# An antibody Fv against an Anaerolineae response regulator

The target was a response regulator transcription factor from an Anaerolineae bacterium, possibly a single domain of the full protein. Its site was a mostly helical surface with an adjoining loop, where charged side chains surrounded a few hydrophobic ones. All structures and binding outcomes described here came from computational prediction, not from measurement.

Target sequence: MSRARRWSEEVEKLWLNLTERERTAAKALANGLENKAIATAMVVNLRTTETHVSKILDKLCVDSRLQAALWVRDHLPESWWR

Starting Fv: VH: QVQLVQSGAEVKKPGSSVKVSCKASGGDISLYLISWVRQAPGQGLEWMGWIKRILGKTNYAQKFQGRVIITADESSNTAYMELNSLKSEDTAVYYCAKPRPKHYHGPDDDDDDDKDIWGQGTMVTVSS VL: DIVLTQTPLSLPVSLGDQASISCRSSQSLLSSNGNTYLHWYLQKPGQSPKLLIYKVSNRYSGVPDRFSGSGSGTDFTLKISRVEAEDLGVYFCSQTDSSRRWTFGAGTKLELK

In silico complex, binder last:
């Protein structure tokens, strides 16, 4: 087994630890959507969107929405988030 | 409900090592950020380092760099803190903790991941 | 490294008194995202620390509303509007930086006169 497969298994575990709503919001972050646009797309209010984003940051152990967006783009197939 | 349960008290000689365990009785410890904090008798709290196993990341306080090793074992759901080259000033209660997530600002009682959880502490006494 | 300085180190009170505890940081705790990761813990004798206040002013679940936190930048305050016996113990401020490193103040012992 290559190191790439091992990293992919850890990435999958981390991704599945997000809730379905958090995964949807994380994909929106990867597409560059701002919170208002995310809230509209997910049919939730802005506070709920902010909660999803903060949980993503915490679970990925990053401090910015840019870092979260890059994590998604760097670790997931483009077809999963685009 | 997640609890963190630590190993029992230890008495050690100077120059030896100690390894304290911290078992999660729920949840998946590999997904948590687990910090280690110590407290010498009558003194304050001193952060030692953290591990987030799923990310393969550790971070050690500069004071303990080179003496502390923090690990986690997914199969036993247990984190460990090993402190080497013990001195009498290392006599302290050692805590493991899963702090409240840094960015979250919603209800704290819905999900164990959102809670601030501490182990009961492990007394380590270093004496000749 | 960030240093947190608490004053006073000992605070004798009578039950029913208002209490005020100060925490000063060696550098601003205002993050670039607009948040401040300054927290307050209470440690009662023989117990692990317990979270009271997170991010300056947010009460943790189950914490009575007689506890309030305030401040910004480098200066922070924990207030107890009416001290009860269960509030006695040692109070610590703490902060979490961009690498999730913790630091703690030295503690303030709230004790009966």
């Amino acid at each position: 087994m290559s190191r790439a497969r091992r990293w992919s298994e850890e990435v999958e575990k981390l991704w599945l630890n997000l809730t379905e709503r958090e995964r949807t919001a994380a994909k929106a972050l990867a597409n560059g959507l701002e919170n208002k646009a995310i809230a509209t797309a997910m049919v939730v209010n802005l506070r709920t969107t902010e909660t999803h984003v903060s949980k993503i940051l915490d679970k990925l152990c990053v401090d910015s929405r840019l870092q979260a967006a890059l994590w998604v783009r760097d670790h997931l197939p483009e077809s999963w988030w685009r | 409900q997640v609890q963190l349960v630590q190993s029992g008290a230890e008495v050690k000689k100077p120059g030896s090592s100690v390894k304290v365990s911290c078992k999660a009785s729920g949840g998946d410890i590999s997904l948590y950020l687990i910090s280690w904090v110590r407290q010498a008798p009558g003194q304050g709290l001193e952060w030692m380092g953290w591990i987030k196993r799923i990310l393969g990341k550790t971070n050690y306080a500069q004071k303990f760099q080179g003496r502390v090793i923090i690990t986690a074992d997914e199969s036993s759901n247990t984190a460990y803190m090993e402190l080497n080259s013990l001195k009498s000033e290392d006599t302290a209660v050692y805590y493991c903790a899963k702090p409240r997530p840094k960015h979250y600002h919603g209800p704290d009682d819905d999900d164990d991941d959102d809670k601030d959880i501490w182990g009961q502490g492990t007394m380590v006494t270093v004496s000749s | 490294d960030i240093v947190l300085t608490q004053t006073p180190l000992s605070l004798p009170v009578s039950l029913g008194d208002q209490a005020s505890i100060s925490c000063r940081s060696s550098q601003s705790l205002l993050s670039s995202n607009g948040n401040t990761y300054l927290h307050w813990y209470l440690q009662k004798p023989g117990q692990s620390p317990k979270l009271l206040i997170y991010k300056v002013s947010n009460r943790y679940s189950g914490v009575p509303d007689r506890f309030s936190g305030s401040g910004s930048g480098t200066d922070f305050t924990l207030k107890i509007s009416r001290v009860e016996a269960e509030d006695l113990g040692v109070y610590f401020c703490s902060q979490t930086d961009s690498s999730r490193r913790w630091t703690f103040g030295a503690g303030t012992k709230l004790e009966l006169k």

Residues are numbered sequentially along each chain, not by an antibody scheme. In the starting model, CDR-H1 and CDR-H2 lay against target K13, L14, N17 and C61. CDR-H3 covered the helix around target D58, and CDR-L3 met the loop from target C61 to D63. Each round was compared with the parent sequence, meaning the best design up to that point.

## CDR-H1 and CDR-H2 beside target K13 and L14

In round 1, heavy-chain S30G/I54R was predicted to be strongly deleterious. The serine had hydrogen-bonded to target K13, whereas glycine made no stable contact. The isoleucine had rested against target K13 and L14, but arginine turned to hydrogen-bond with target N17. Heavy-chain Y104 also lost its packing on target T51 and K55. A positive charge plausibly suited a leucine and lysine surface poorly, although the two mutations were not tested separately.

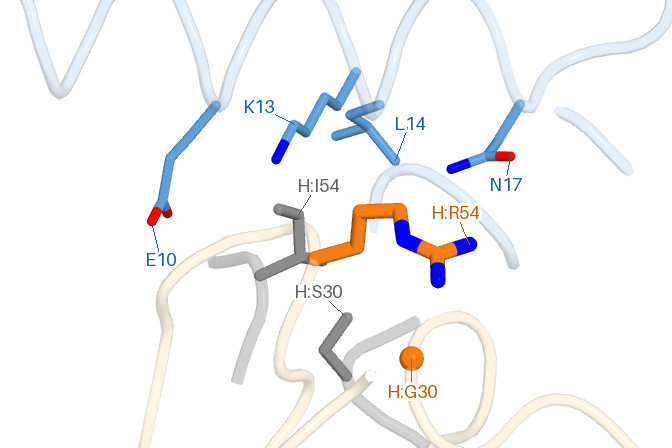
Heavy-chain S30G/I54R near target E10, K13, L14 and N17, with old side chains in gray, new ones in orange and target residues in blue. The close-ups each come from a single predicted structure, whose polar contacts are dashed; the discussion ignores those that don't recur across predictions.

Round 2 introduced heavy-chain L55W, and predicted affinity was lower. Leucine had touched both target L14 and C61. Tryptophan kept C61 and hydrogen-bonded to the backbone of target K59, but let go of L14. Light-chain R100 also lost its hold on target C61. The indole was probably too bulky to sit where leucine had. The starting design remained the parent sequence.

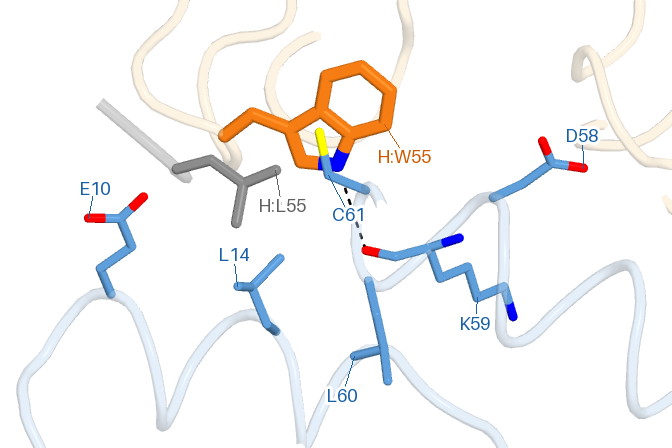
Heavy-chain L55W among target E10, L14, D58, K59, L60 and C61.

## The CDR3 loops around target D58 and D63

Heavy-chain S30N/K102N/D113R, in round 3, ranked far lower. The complex could not be modelled reliably, so the new contacts were unknown. In the parent sequence, heavy-chain K102 had formed a salt bridge with target D63, which neutral asparagine could not reproduce. Heavy-chain S30 had bonded to target K13, and D113 had no stable partner. Losing the salt bridge may have mattered, as may placing arginine near target lysines.

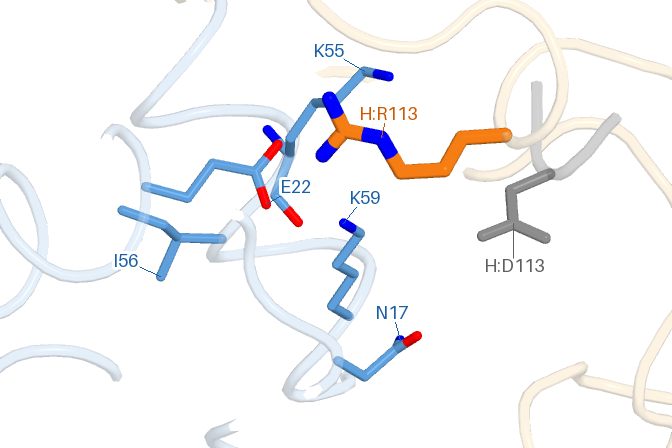
Heavy-chain D113R, laid onto the earlier design's pose, with target N17, E22, K55, I56 and K59.

The round 4 mutation, heavy-chain P101K, was predicted to weaken binding. Lysine lay against target D58 as proline had, without forming a salt bridge. Further along the loop, heavy-chain D111 and D114 lost their salt bridges to target K55. Proline restricts the backbone, so it may have helped hold this long loop with its acidic residues facing the target.

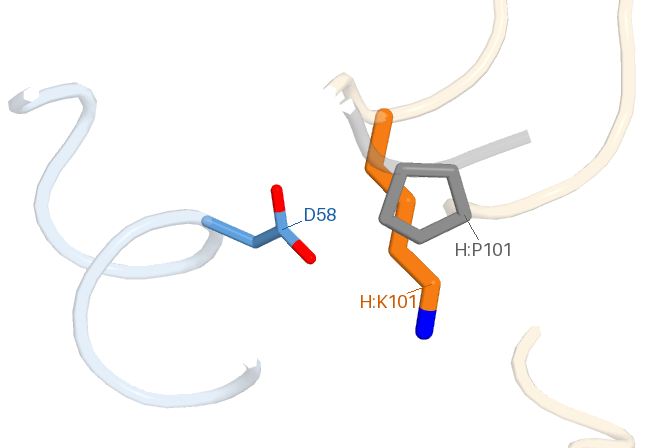
Heavy-chain P101K beside target D58.

With heavy-chain D28Y/P101D/Y104N in round 5, predicted affinity was much lower, and no trustworthy binding arrangement emerged. The mutations removed the aspartate that had paired with target K13 and the aromatic ring that had covered target T51 and K55. They also replaced the proline next to target D58 with another acid, inviting repulsion. Any of these could have contributed.

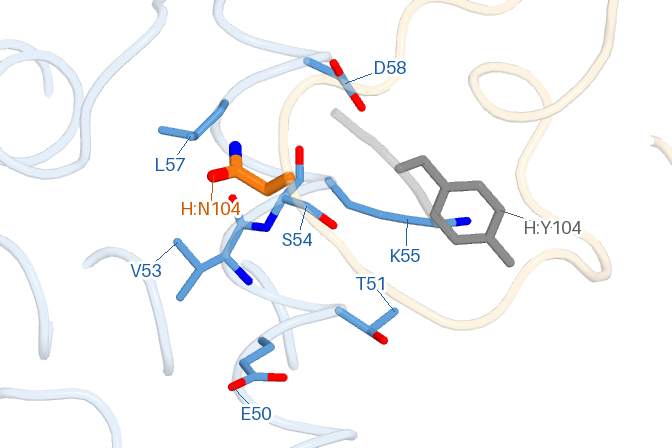
Heavy-chain Y104N, laid onto the earlier design's pose, with target E50, T51, V53, S54, K55, L57 and D58.

Round 6 combined heavy-chain K102R with light-chain R100M and was predicted to diminish binding sharply. Again the Fv could not be placed with confidence. Both original residues had formed salt bridges with target D63, and the light-chain arginine had also hydrogen-bonded to the backbone of target C61 and V62. Methionine offered neither the charge nor the side-chain donors. That made it the likelier cause, since K102R preserved its charge, but neither was tested alone.

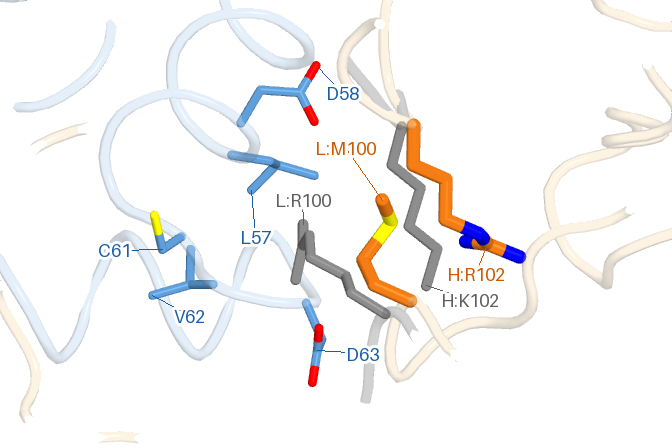
Light-chain R100M and heavy-chain K102R near target L57, D58, C61, V62 and D63.

In round 7, heavy-chain P101N/Y104G together with light-chain S98R ranked far below the parent sequence. Asparagine still touched target D58. Glycine kept the backbone hydrogen bond to D58 but had no ring to lay over target T51 and K55. The light-chain arginine only grazed target D63, as serine had. Heavy-chain D111 gained a salt bridge to target K59 while approaching the like charge of target E22. Removing a proline and adding a glycine may have loosened the loop. No mutation had yet been carried forward.

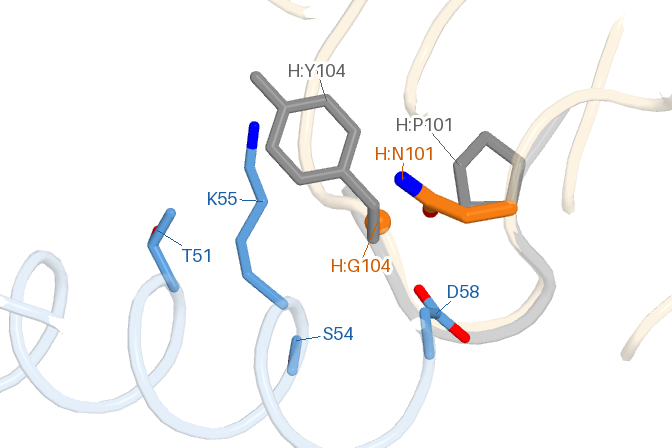
Heavy-chain P101N/Y104G with target T51, S54, K55 and D58.

## The surface formed by target E10, K13 and L14

Heavy-chain I54L, in round 8, was predicted to be beneficial and gave the new parent sequence. Leucine kept isoleucine's contacts with target K13 and L14 and extended to target E10, while neighboring heavy-chain L55 reached target L60. Heavy-chain K52 lost a hydrogen bond to the target D58 backbone, and heavy-chain D111 lost its salt bridge. Broader nonpolar contact, including the carbon stretches of the charged target side chains, apparently outweighed those losses.

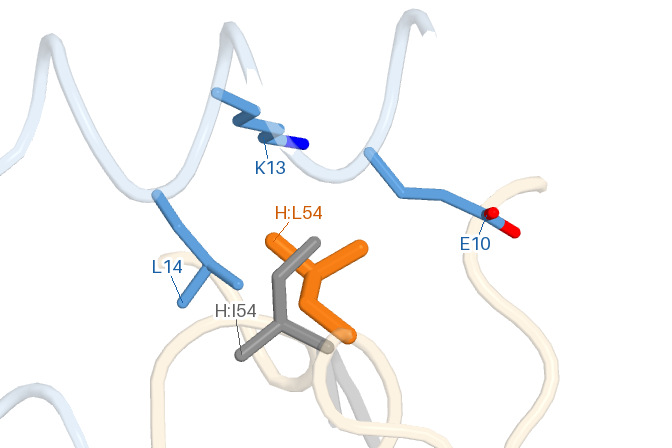
Heavy-chain I54L against target E10, K13 and L14.

Round 9 tested heavy-chain S30V/L54I, which ranked higher and became the parent sequence. Valine gave up serine's hydrogen bond and only brushed target K13. The restored isoleucine touched target E10, K13 and L14 just as leucine had, and heavy-chain D111 regained target K55. This design differed from the start only by S30V, which isolated valine as a gain and showed that the serine hydrogen bond was dispensable. Its sparse contacts did not explain why. Leucine was never tried alongside that valine.

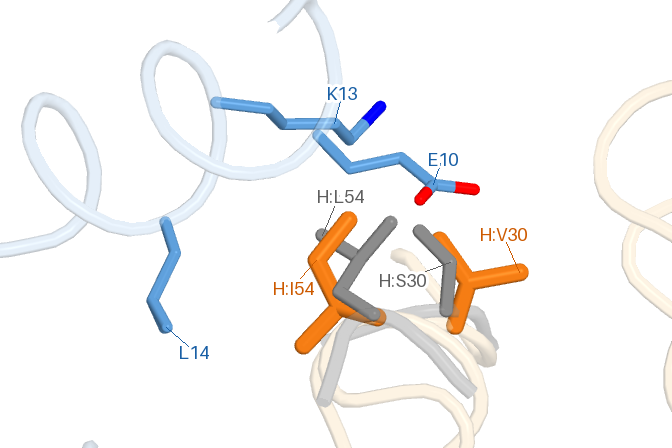
Heavy-chain S30V/L54I beside target E10, K13 and L14.

## CDR-H3 along the helix from target R47 to D58

Predicted affinity was lower with heavy-chain D109P in round 10, and the mutation was dropped. Neither residue made stable contact with the target. Heavy-chain D114 lost its salt bridge to target K55, while light-chain R100 gained one to target D58. The effect was presumably indirect, through the shape or charge of the loop.

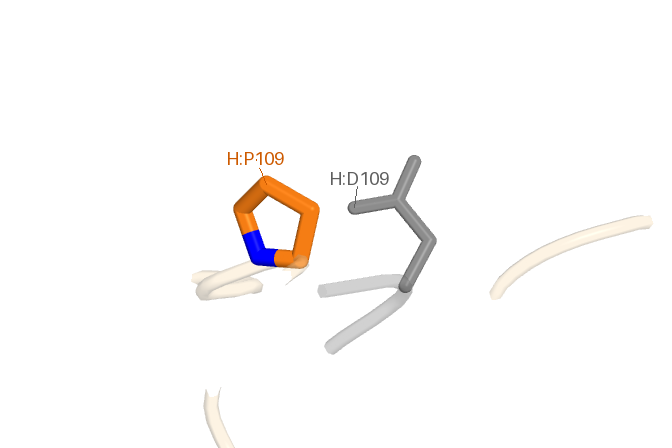
Heavy-chain D109P, with no target residue close enough to be drawn.

In round 11, heavy-chain Y32L/G106P/P107G was predicted to boost binding, and all three mutations were carried forward. None of the old residues had held a stable target contact, nor did the new leucine. The new proline and glycine, however, both hydrogen-bonded through their backbones to target R47, and heavy-chain D108 formed a salt bridge with it. Heavy-chain W50 reached target C61. Heavy-chain H103 gained a backbone bond to target S54 but lost its bond to target V62, and heavy-chain Y104 left target T51. Moving the proline may have reshaped the turn toward R47, though a contribution from Y32L could not be excluded.

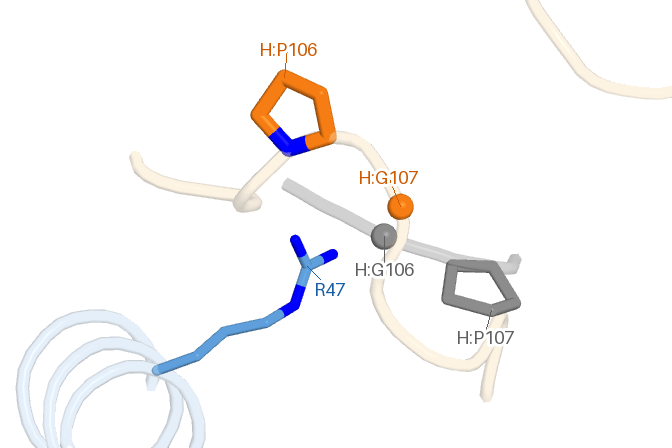
Heavy-chain G106P/P107G near target R47, with the old binder laid onto the new pose.

Heavy-chain H103K followed in round 12 and was predicted to weaken binding greatly. Histidine had nestled against target S54, L57 and D58, bonding to S54 and D58 through its backbone and also hydrogen-bonding to target D63. Lysine retained only a glancing contact with S54, despite the acids nearby. The flat, compact ring seemed to provide a fit that a flexible positive side chain could not. The histidine was kept.

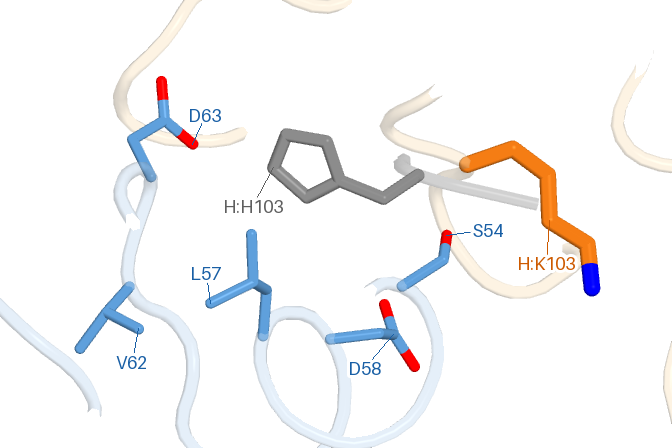
Heavy-chain H103K with target S54, L57, D58, V62 and D63.

The round 13 mutation, heavy-chain D108E, was predicted to be neutral, leaving the parent sequence unchanged. Aspartate had paired with target R47 and hydrogen-bonded to target T51, while the longer glutamate made no stable contact. Heavy-chain G107 also lost its bond to R47, but heavy-chain H105 took over the contact with T51. This suggested that the edge of the interface could trade one polar contact for another, and that the salt bridge was not essential.

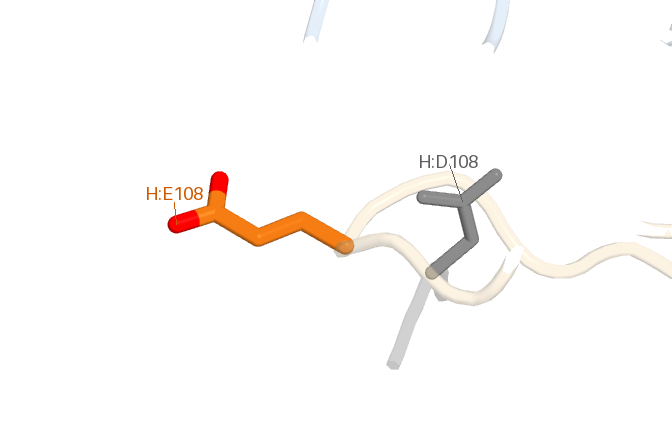
Heavy-chain D108E, with the old binder laid onto the new pose and no target residue close enough to be drawn.

## CDR-H2 and its neighbors near target E10

Round 14, heavy-chain L33S/I54V, ranked lower and was not kept. Serine, like leucine before it, made only marginal contact with target C61. Valine still touched target E10 and L14 but fell short of target K13, which heavy-chain V30 now contacted instead. Several hydrogen bonds from the CDR3 loops shifted as well. The shorter valine may have covered this surface less well, although the polar serine could also have disturbed packing within the Fv.

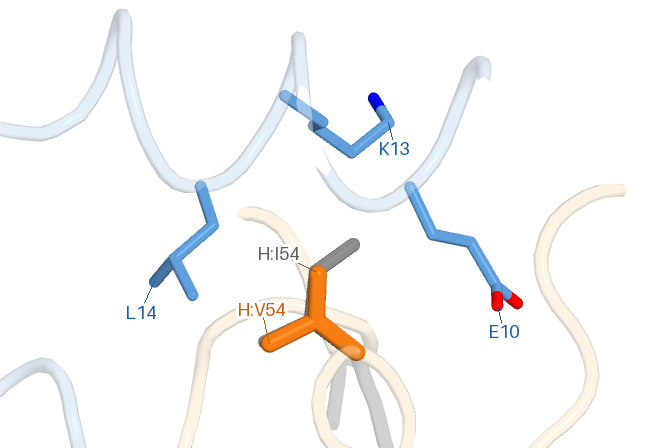
Heavy-chain I54V against target E10, K13 and L14.

In round 15, heavy-chain R53P/I54V was predicted to be strongly deleterious. Arginine had formed a salt bridge with target E10, which proline scarcely reached. Valine again missed target K13, and heavy-chain G107 lost its bond to target R47. The drop exceeded that of round 14, which shared I54V, suggesting an added cost from the lost charge pair or from proline constraining CDR-H2.

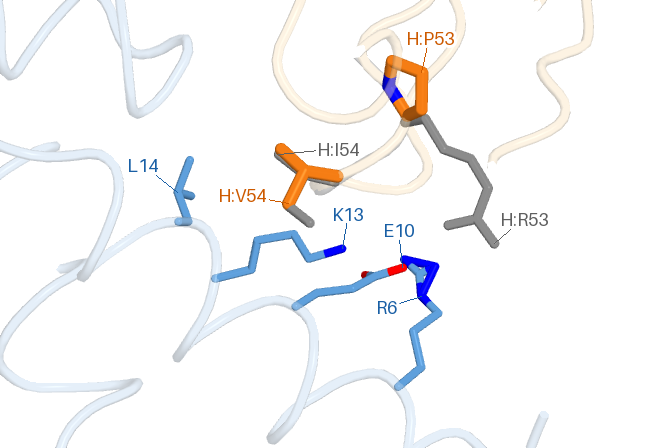
Heavy-chain R53P/I54V with target R6, E10, K13 and L14.

## The resulting Fv and what the site favored

The best design was the parent sequence from round 11, carrying heavy-chain S30V/Y32L/G106P/P107G and an unchanged light chain. It ranked far higher than the start, and its interface was modelled with confidence.

Final Fv: VH: QVQLVQSGAEVKKPGSSVKVSCKASGGDIVLLLISWVRQAPGQGLEWMGWIKRILGKTNYAQKFQGRVIITADESSNTAYMELNSLKSEDTAVYYCAKPRPKHYHPGDDDDDDDKDIWGQGTMVTVSS VL: DIVLTQTPLSLPVSLGDQASISCRSSQSLLSSNGNTYLHWYLQKPGQSPKLLIYKVSNRYSGVPDRFSGSGSGTDFTLKISRVEAEDLGVYFCSQTDSSRRWTFGAGTKLELK

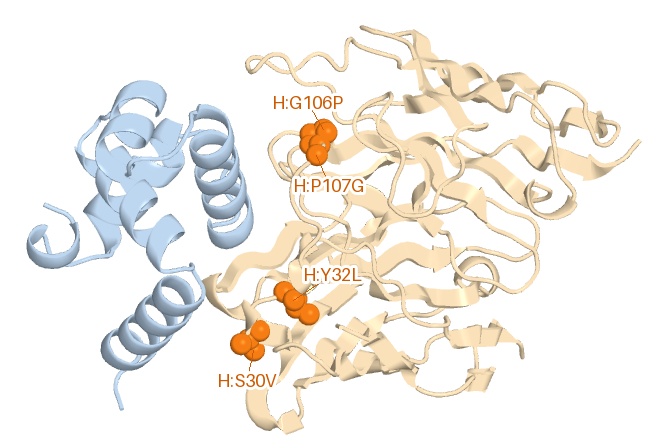
The whole final complex, with the target in pale blue, the binder in pale orange and side chains that differ from the start as orange spheres.

The predictions favored medium-sized aliphatic side chains over the target's hydrophobic patch. That meant isoleucine or leucine at heavy-chain 54 against target E10, K13 and L14, and leucine at heavy-chain 55 against target L14, L60 and C61. Valine was preferred to serine at heavy-chain 30. Around target D58, the clearest preferences were histidine at heavy-chain 103 and proline at heavy-chain 101. Proline and glycine at heavy-chain 106 and 107 brought the backbone to target R47, with support from a combined mutation only.

Complementary charges surrounded these contacts. Heavy-chain R53 met target E10, heavy-chain D28 and framework E74 met target K13, and heavy-chain D111, D113 and D114 met target K55. Heavy-chain K102 paired with target D63, while light-chain R100 paired with target D58 and bonded to the nearby backbone. None of these was mutated alone, so their individual worth remained uncertain.

The predictions argued against tryptophan at heavy-chain 55, lysine at heavy-chain 101 or 103, and proline at heavy-chain 109. On the weaker evidence of combined mutations, they also disfavored arginine or valine at heavy-chain 54, removing the ring of heavy-chain Y104, and neutralizing the residues that faced target E10, D58 and D63.